A tyrosine on a strand of the peptidase A2 domain-containing protein from Coxiella burnetii lay amid the site addressed by a 94-residue helical minibinder. Around it, the target offered further aromatic rings, small nonpolar side chains and exposed backbone. All structures and outcomes described here came from computation, and although plausible, none was checked by experiment.

Target sequence: MIKIDYGFFLEKQRYQNIPLTRLSSGHFILPVQINQAAPVYFLFDTGTGETTLSDHYVNYLHIHPNTHYQTQAASQGTIKVADITLKTITFNPLQTFFLKPIMLHDRKVSAANIASLARILGVAGVLGLTDVEKLQTIIDIPTQSIFIR

Starting binder: DEALREIERAYRELKRKIKRFMRELGLDYTKFLRNFEEFFDFFLLGFPNAESLIIYLKNKREQFKRAFGDDEDLEELLKAFDKVIKAAEKYAKQ

Folding the sequences together gives this model.
Amino acid sequence: MIKIDYGFFLEKQRYQNIPLTRLSSGHFILPVQINQAAPVYFLFDTGTGETTLSDHYVNYLHIHPNTHYQTQAASQGTIKVADITLKTITFNPLQTFFLKPIMLHDRKVSAANIASLARILGVAGVLGLTDVEKLQTIIDIPTQSIFIR
Amino acid sequence: DEALREIERAYRELKRKIKRFMRELGLDYTKFLRNFEEFFDFFLLGFPNAESLIIYLKNKREQFKRAFGDDEDLEELLKAFDKVIKAAEKYAKQ
């Protein structure tokens, strides 16, 4: 069987390689820009439905929530959640000097009081399944990377 | 703390070397350097997590290596990256 360079094929289809980084905890993170601010890390978690930002990061960016924070049930107790709107979510490929970034626009996502988890992992939020689907994401387990377009 | 100050000094030196490298190649460095400094400010103010800083620096180092691997001035820049990475790794061990 002929070996196929999977990455080369996907680049021909205009996919861009975003490497995931595995933390010592086993979690995966990737760099993301919110509203053209400096890139920060987000937890890559297909087990979370909606992208969620730490309320501390939302405050840092001066984003005014669309709703008040309201208590919701979570797997380990309760969290406080509000709706927010992001102008852009930007993903930069490893070869960023020559390739344009991939952007999502006008995203309605969540803000939540997850500062303790965010601090432990060194992240500003969680990239959820809804936005993973919008990026037409292909997860490459052997190389621990994703391809998006 | 002295380990954190070592990181700060090395990071500022790396920023100056990135600026020089990009300027000599005729590249627009303004947005890159702003983002580079803002990441460090966020690290210092909010989440002094050495692991994420190390990951960020290794990623940026790889970006320069992939883009400019044949440039004779690249080796000096990569050494400056390694100095900050080593300082951050030392900080992470305490």

That tyrosine, Y41, met F39 from the binder's second helix and I55 and Y56 from its third. The target's F97 lay against binder residues including F32, F64 and F68. Each variant was made from, and compared with, the parent sequence, meaning the best design up to that point.

The first variant combined F47G and S52V, and computed binding went up greatly. In the loop between the binder's second and third helices, F47 had rested against target R119, whereas glycine only grazed H56, R119 and G122. On the third helix, S52 had scarcely reached target Y41 and G122, and valine packed against both. Binder A67 lost its contact with target F98. A nonpolar branch plausibly suited the tyrosine ring better than a hydroxyl, but the contributions of the two substitutions were not separated. Both were carried forward.

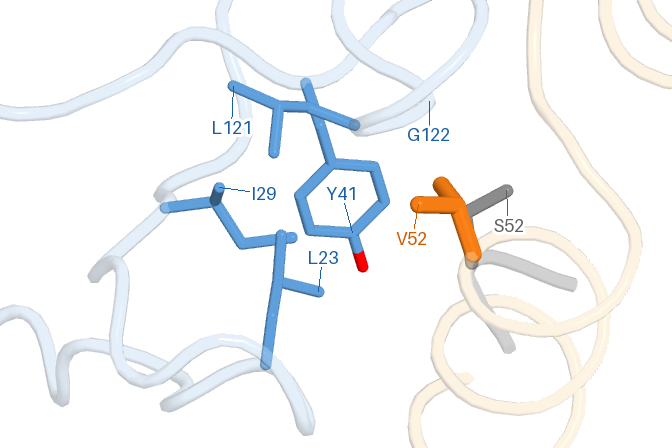
S52V near target Y41 and G122, with the old side chain gray, the new one orange and target residues blue. The close-ups each come from a single predicted structure, whose polar contacts are dashed; the text goes by what most predictions agree on, which may be fewer bonds.

V52A gave a far poorer predicted binder. No reliable bound arrangement emerged, so the alanine's contacts could not be read. Removing two methyl groups probably left the side chain too short to fill the space against target Y41 and G122.

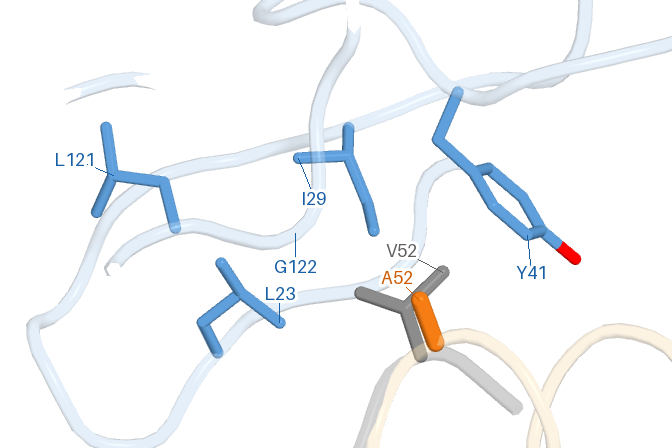
V52A among target L23, I29, Y41, L121 and G122.

With F42Y, on the second helix, the predicted effect was positive. Tyrosine lay against target V40, Y57 and Y60, just as phenylalanine had, while binder Q63 gained a contact with target Q95. The added hydroxyl had no evident partner, leaving the gain largely unexplained. Y42 entered the parent sequence.

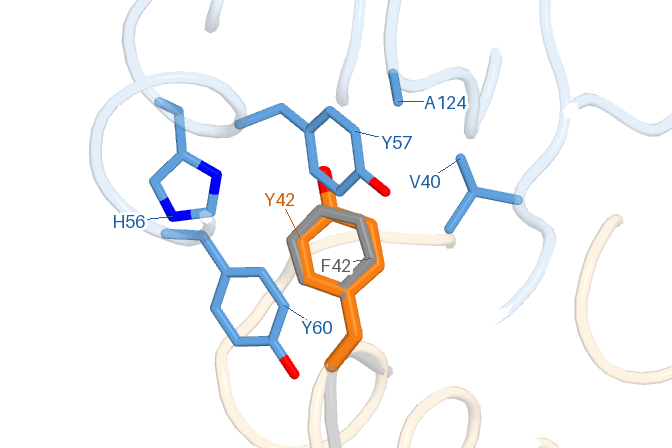
F42Y beside target V40, H56, Y57 and Y60.

F68W, on the third helix, left computed binding about the same and was not kept. Either ring rested on target F97, and the larger indole found no additional partner.

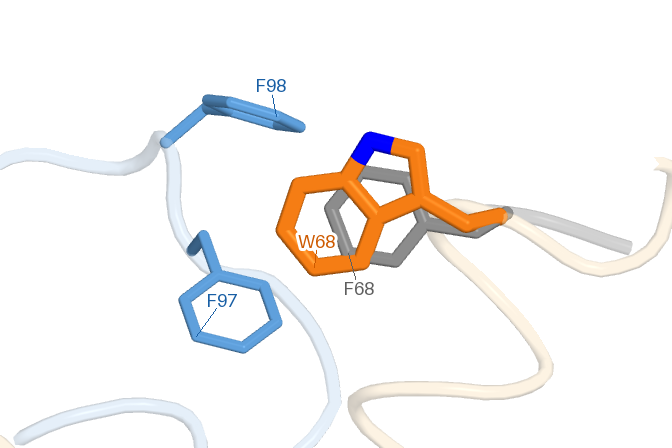
F68W beside target F97 and F98.

Pairing F32I with P48M had an essentially neutral predicted effect. Isoleucine preserved the second helix's contact with target F97, and in the loop methionine settled against target G122, which proline had only brushed. Binder Q63 also gained a hydrogen bond to the backbone of target L94. These additions brought no net benefit, and the parent sequence stood.

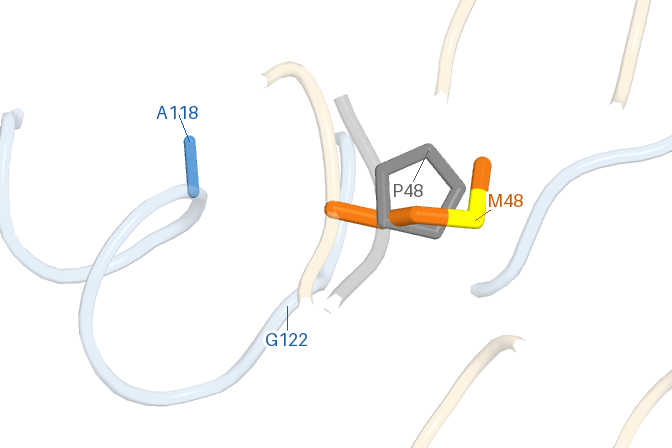
P48M near target A118 and G122.

Computed binding went down with the loop substitution G46M. Glycine had made only glancing contact with target H56 and R119, whereas methionine leaned on H56 and formed a hydrogen bond to R119 through its own backbone. The contacts did not explain the loss, though the loop may have needed a conformation that glycine adopts more easily.

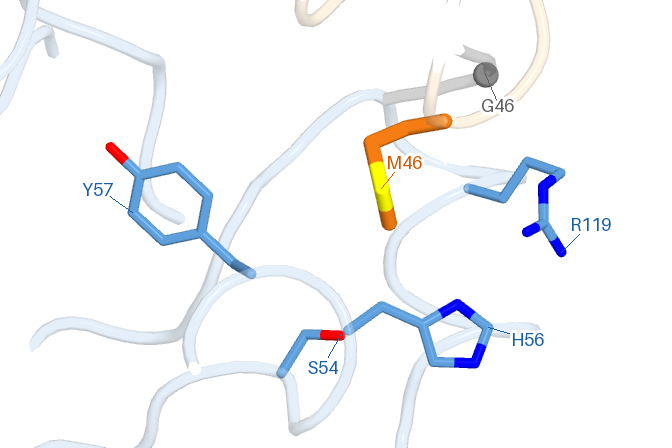
G46M near target S54, H56, Y57 and R119.

A variant carrying F39M and V52A was a much poorer predicted binder. In the parent sequence, F39 had covered target V40 and Y41, and V52 had met Y41 and G122, but the variant could not be placed with confidence. Since V52A alone had already done such damage, this said little about methionine at position 39.

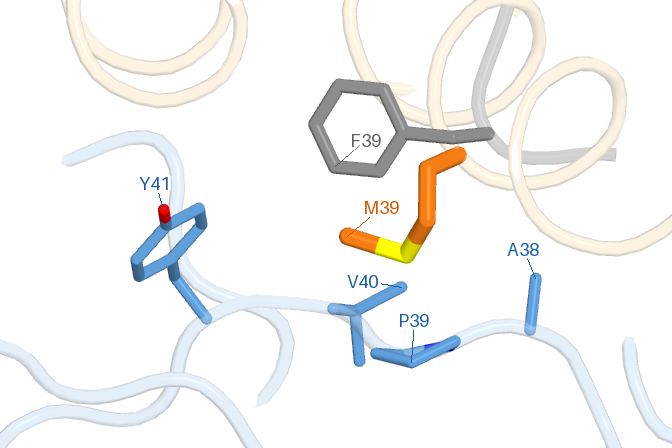
F39M, with the variant laid onto the earlier design's pose, near target A38, P39, V40 and Y41.

For G46K together with E51L, the predicted effect was strongly negative, and the binding geometry was left uncertain. E51, on the third helix, had touched target L23 and hydrogen-bonded to both the backbone and side chain of S24, bonds that a leucine side chain cannot make. Lysine, meanwhile, replaced the flexible glycine with a positive charge near target R119. Either substitution, or both, could have been responsible.

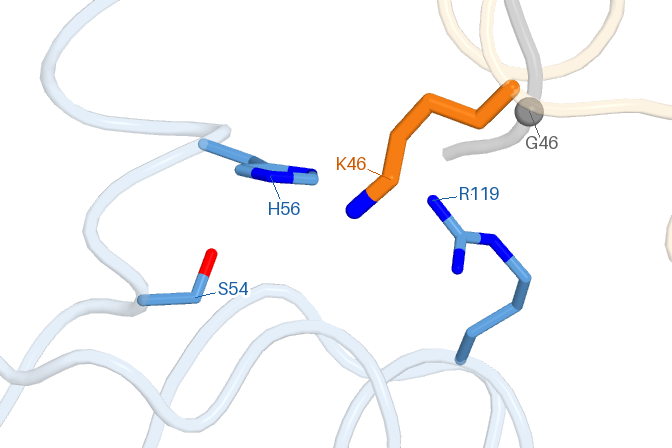
G46K near target S54, H56 and R119.

E51N with V52F sent computed binding sharply down, again without a dependable model of the complex. Asparagine may have been too short to reach target S24, and phenylalanine too bulky for the space beside target Y41 and G122, but neither was tested alone.

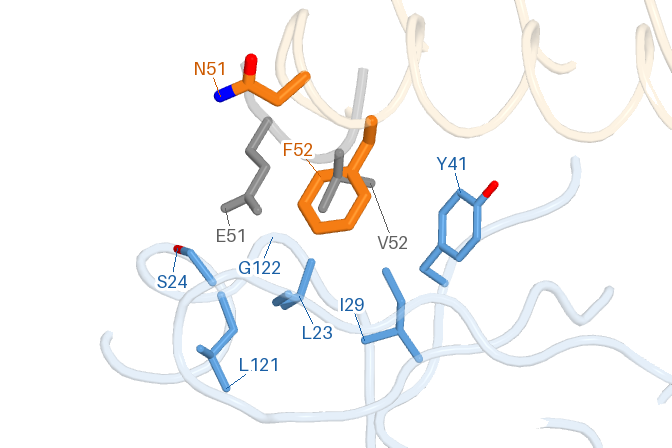
V52F and E51N near target L23, S24, Y41 and G122.

F39L, on the second helix, had a large negative predicted effect. Where phenylalanine had pressed against target V40 and Y41, leucine merely skimmed A38, P39 and V40. Binder Q63 also lost its contacts with target Q95 and T96, including a hydrogen bond to the T96 backbone. Nonpolar character alone seemed insufficient without the reach and flat face of the ring.

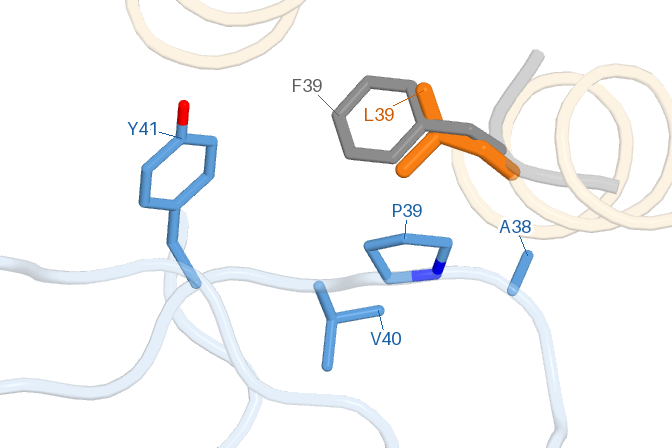
F39L beside target A38, P39, V40 and Y41.

One helical turn away, N35I produced a far poorer predicted binder. Asparagine had fitted against target A38 and P39, and isoleucine retained only P39. Binder Q63 gained a hydrogen bond to the backbone of target L94 but lost its hold on T96 and F97. A branched, nonpolar side chain may have sat awkwardly on this target loop and shifted the neighboring helix.

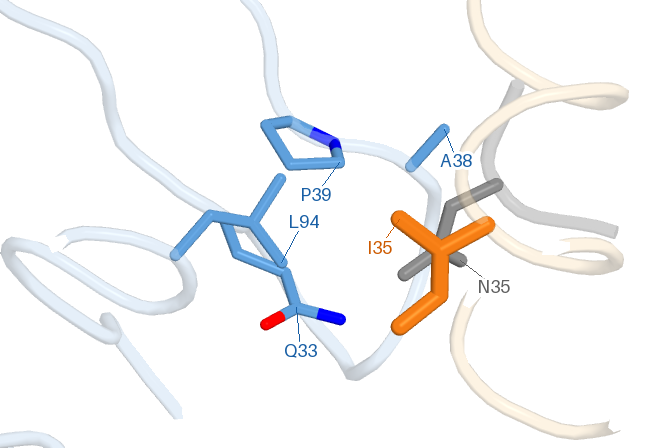
N35I near target Q33, A38, P39 and L94.

The predicted effect of G46Q was negative. Glutamine made fuller contact with target R119 than glycine had, and binder Y56 and K60 both reached target L94. As with methionine, added contacts accompanied a poorer result, which suggested that the loop's flexibility mattered more.

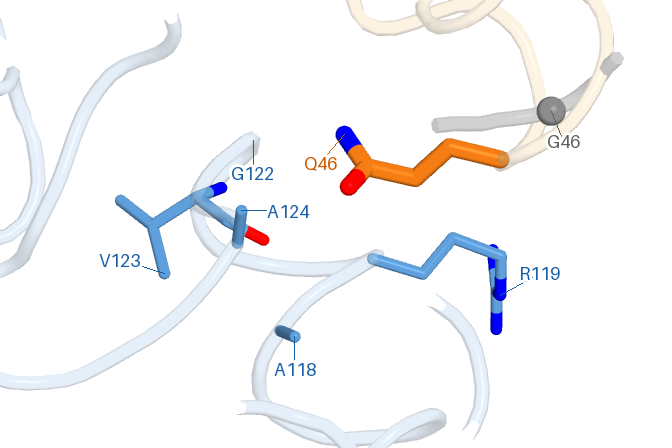
G46Q near target A118, R119 and G122.

Computed binding went up with N35D, which joined the parent sequence. Aspartate kept asparagine's packing against target A38 and P39, although binder E38 lost a hydrogen bond to the A38 backbone and binder Q63 parted from target Q95. These changes did not account for the gain. Because the two side chains are nearly alike in shape, the cause may have been charge or hydrogen-bonding preference.

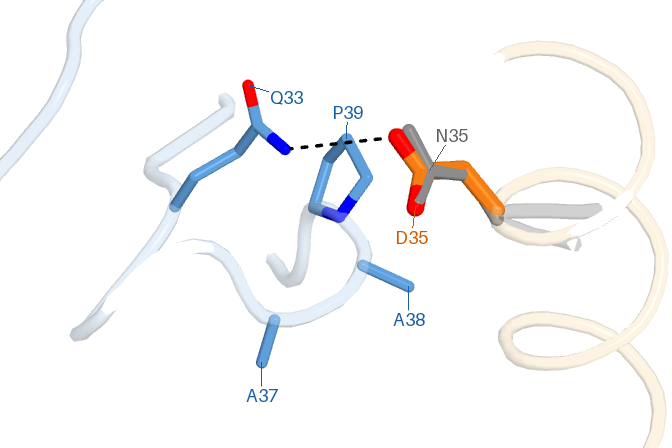
N35D near target Q33, A37, A38 and P39.

D35Q made the design a much poorer predicted binder. Glutamine still touched target A38 and P39, and binder E38 recovered its bond to the A38 backbone, so the contacts gave no clear reason. Taken with the other residues tried here, the result suggested a position suited to a side chain both short and polar.

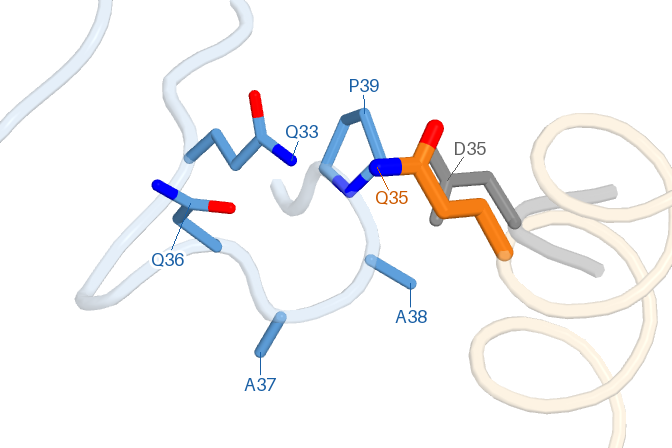
D35Q near target Q33, Q36, A38 and P39.

D1S and N59Q together had a positive predicted effect, and both were retained. The binder's first residue made no lasting contact with the target in either form. On the third helix, N59 had hydrogen-bonded to target Y41. Glutamine, longer by one methylene, kept that bond, added one to target T21, and packed against P19 and Y41. Its reach offered a plausible explanation, although no variant separated it from D1S.

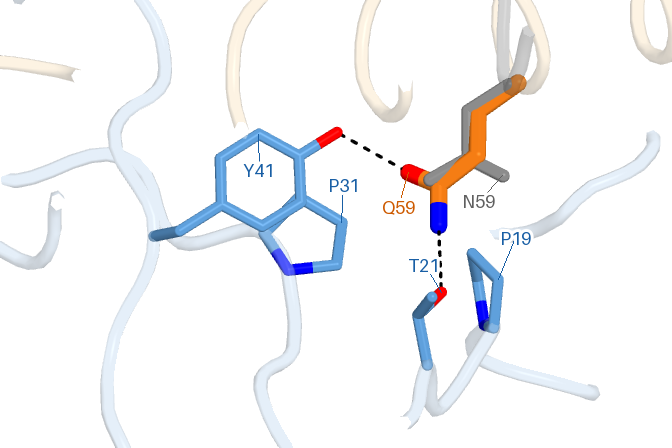
N59Q among target P19, T21, P31 and Y41.

With E24R, computed binding was essentially unchanged, and the parent sequence was kept. Neither glutamate nor arginine at this first-helix position engaged the target steadily, which probably explained the tolerance of a reversed charge.

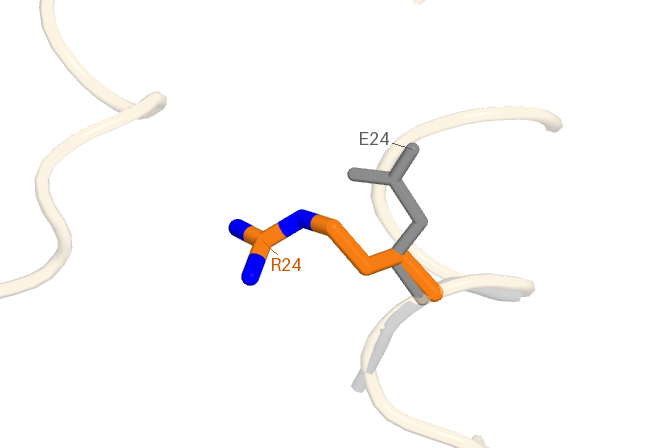
E24R, with no target residue close enough to be drawn.

The best design overall thus carried D1S, N35D, F42Y, F47G, S52V and N59Q. It was a far better predicted binder than the starting design, and its interface was modelled with confidence.

Final binder: SEALREIERAYRELKRKIKRFMRELGLDYTKFLRDFEEFFDYFLLGGPNAEVLIIYLKQKREQFKRAFGDDEDLEELLKAFDKVIKAAEKYAKQ

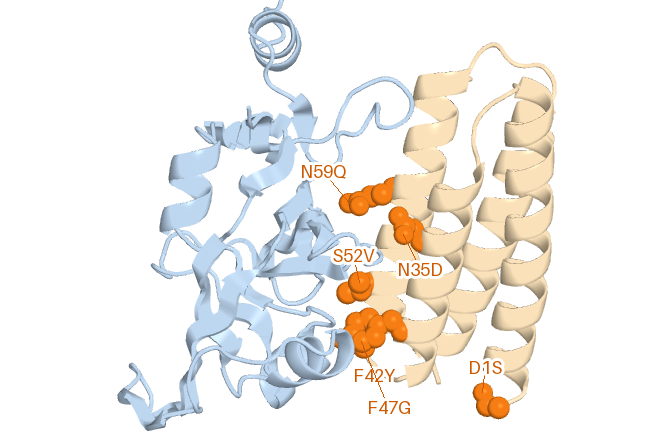
The whole final complex, with the target pale blue, the binder pale orange and side chains that differ from the start as orange spheres.

The predictions favored a binder that enclosed target Y41 with closely fitted side chains: an aromatic ring at position 39, valine at 52, packing from I55 and Y56, and a glutamine at 59 long enough to bond with both Y41 and target T21. To one side, binder Y42 covered target V40, Y57 and Y60. Elsewhere, binder F32, F64, A67 and F68 formed a nonpolar seat for target F97, where a larger ring at 68 added nothing, and Q63 and R66 lay against target L94.

The favored polar contacts came from binder N49 to the backbone of target I120, from E51 to target S24, and from a short aspartate at 35, which hydrogen-bonded to target Q33 in the final model. The binder's loop fared best with glycine at 46, alongside the glycine introduced at 47. The predictions argued against alanine at 52, leucine at 39, isoleucine or glutamine at 35, and long side chains at 46, even when those added contacts. Replacing E51 or enlarging V52 also looked unfavorable, though only on the evidence of paired substitutions.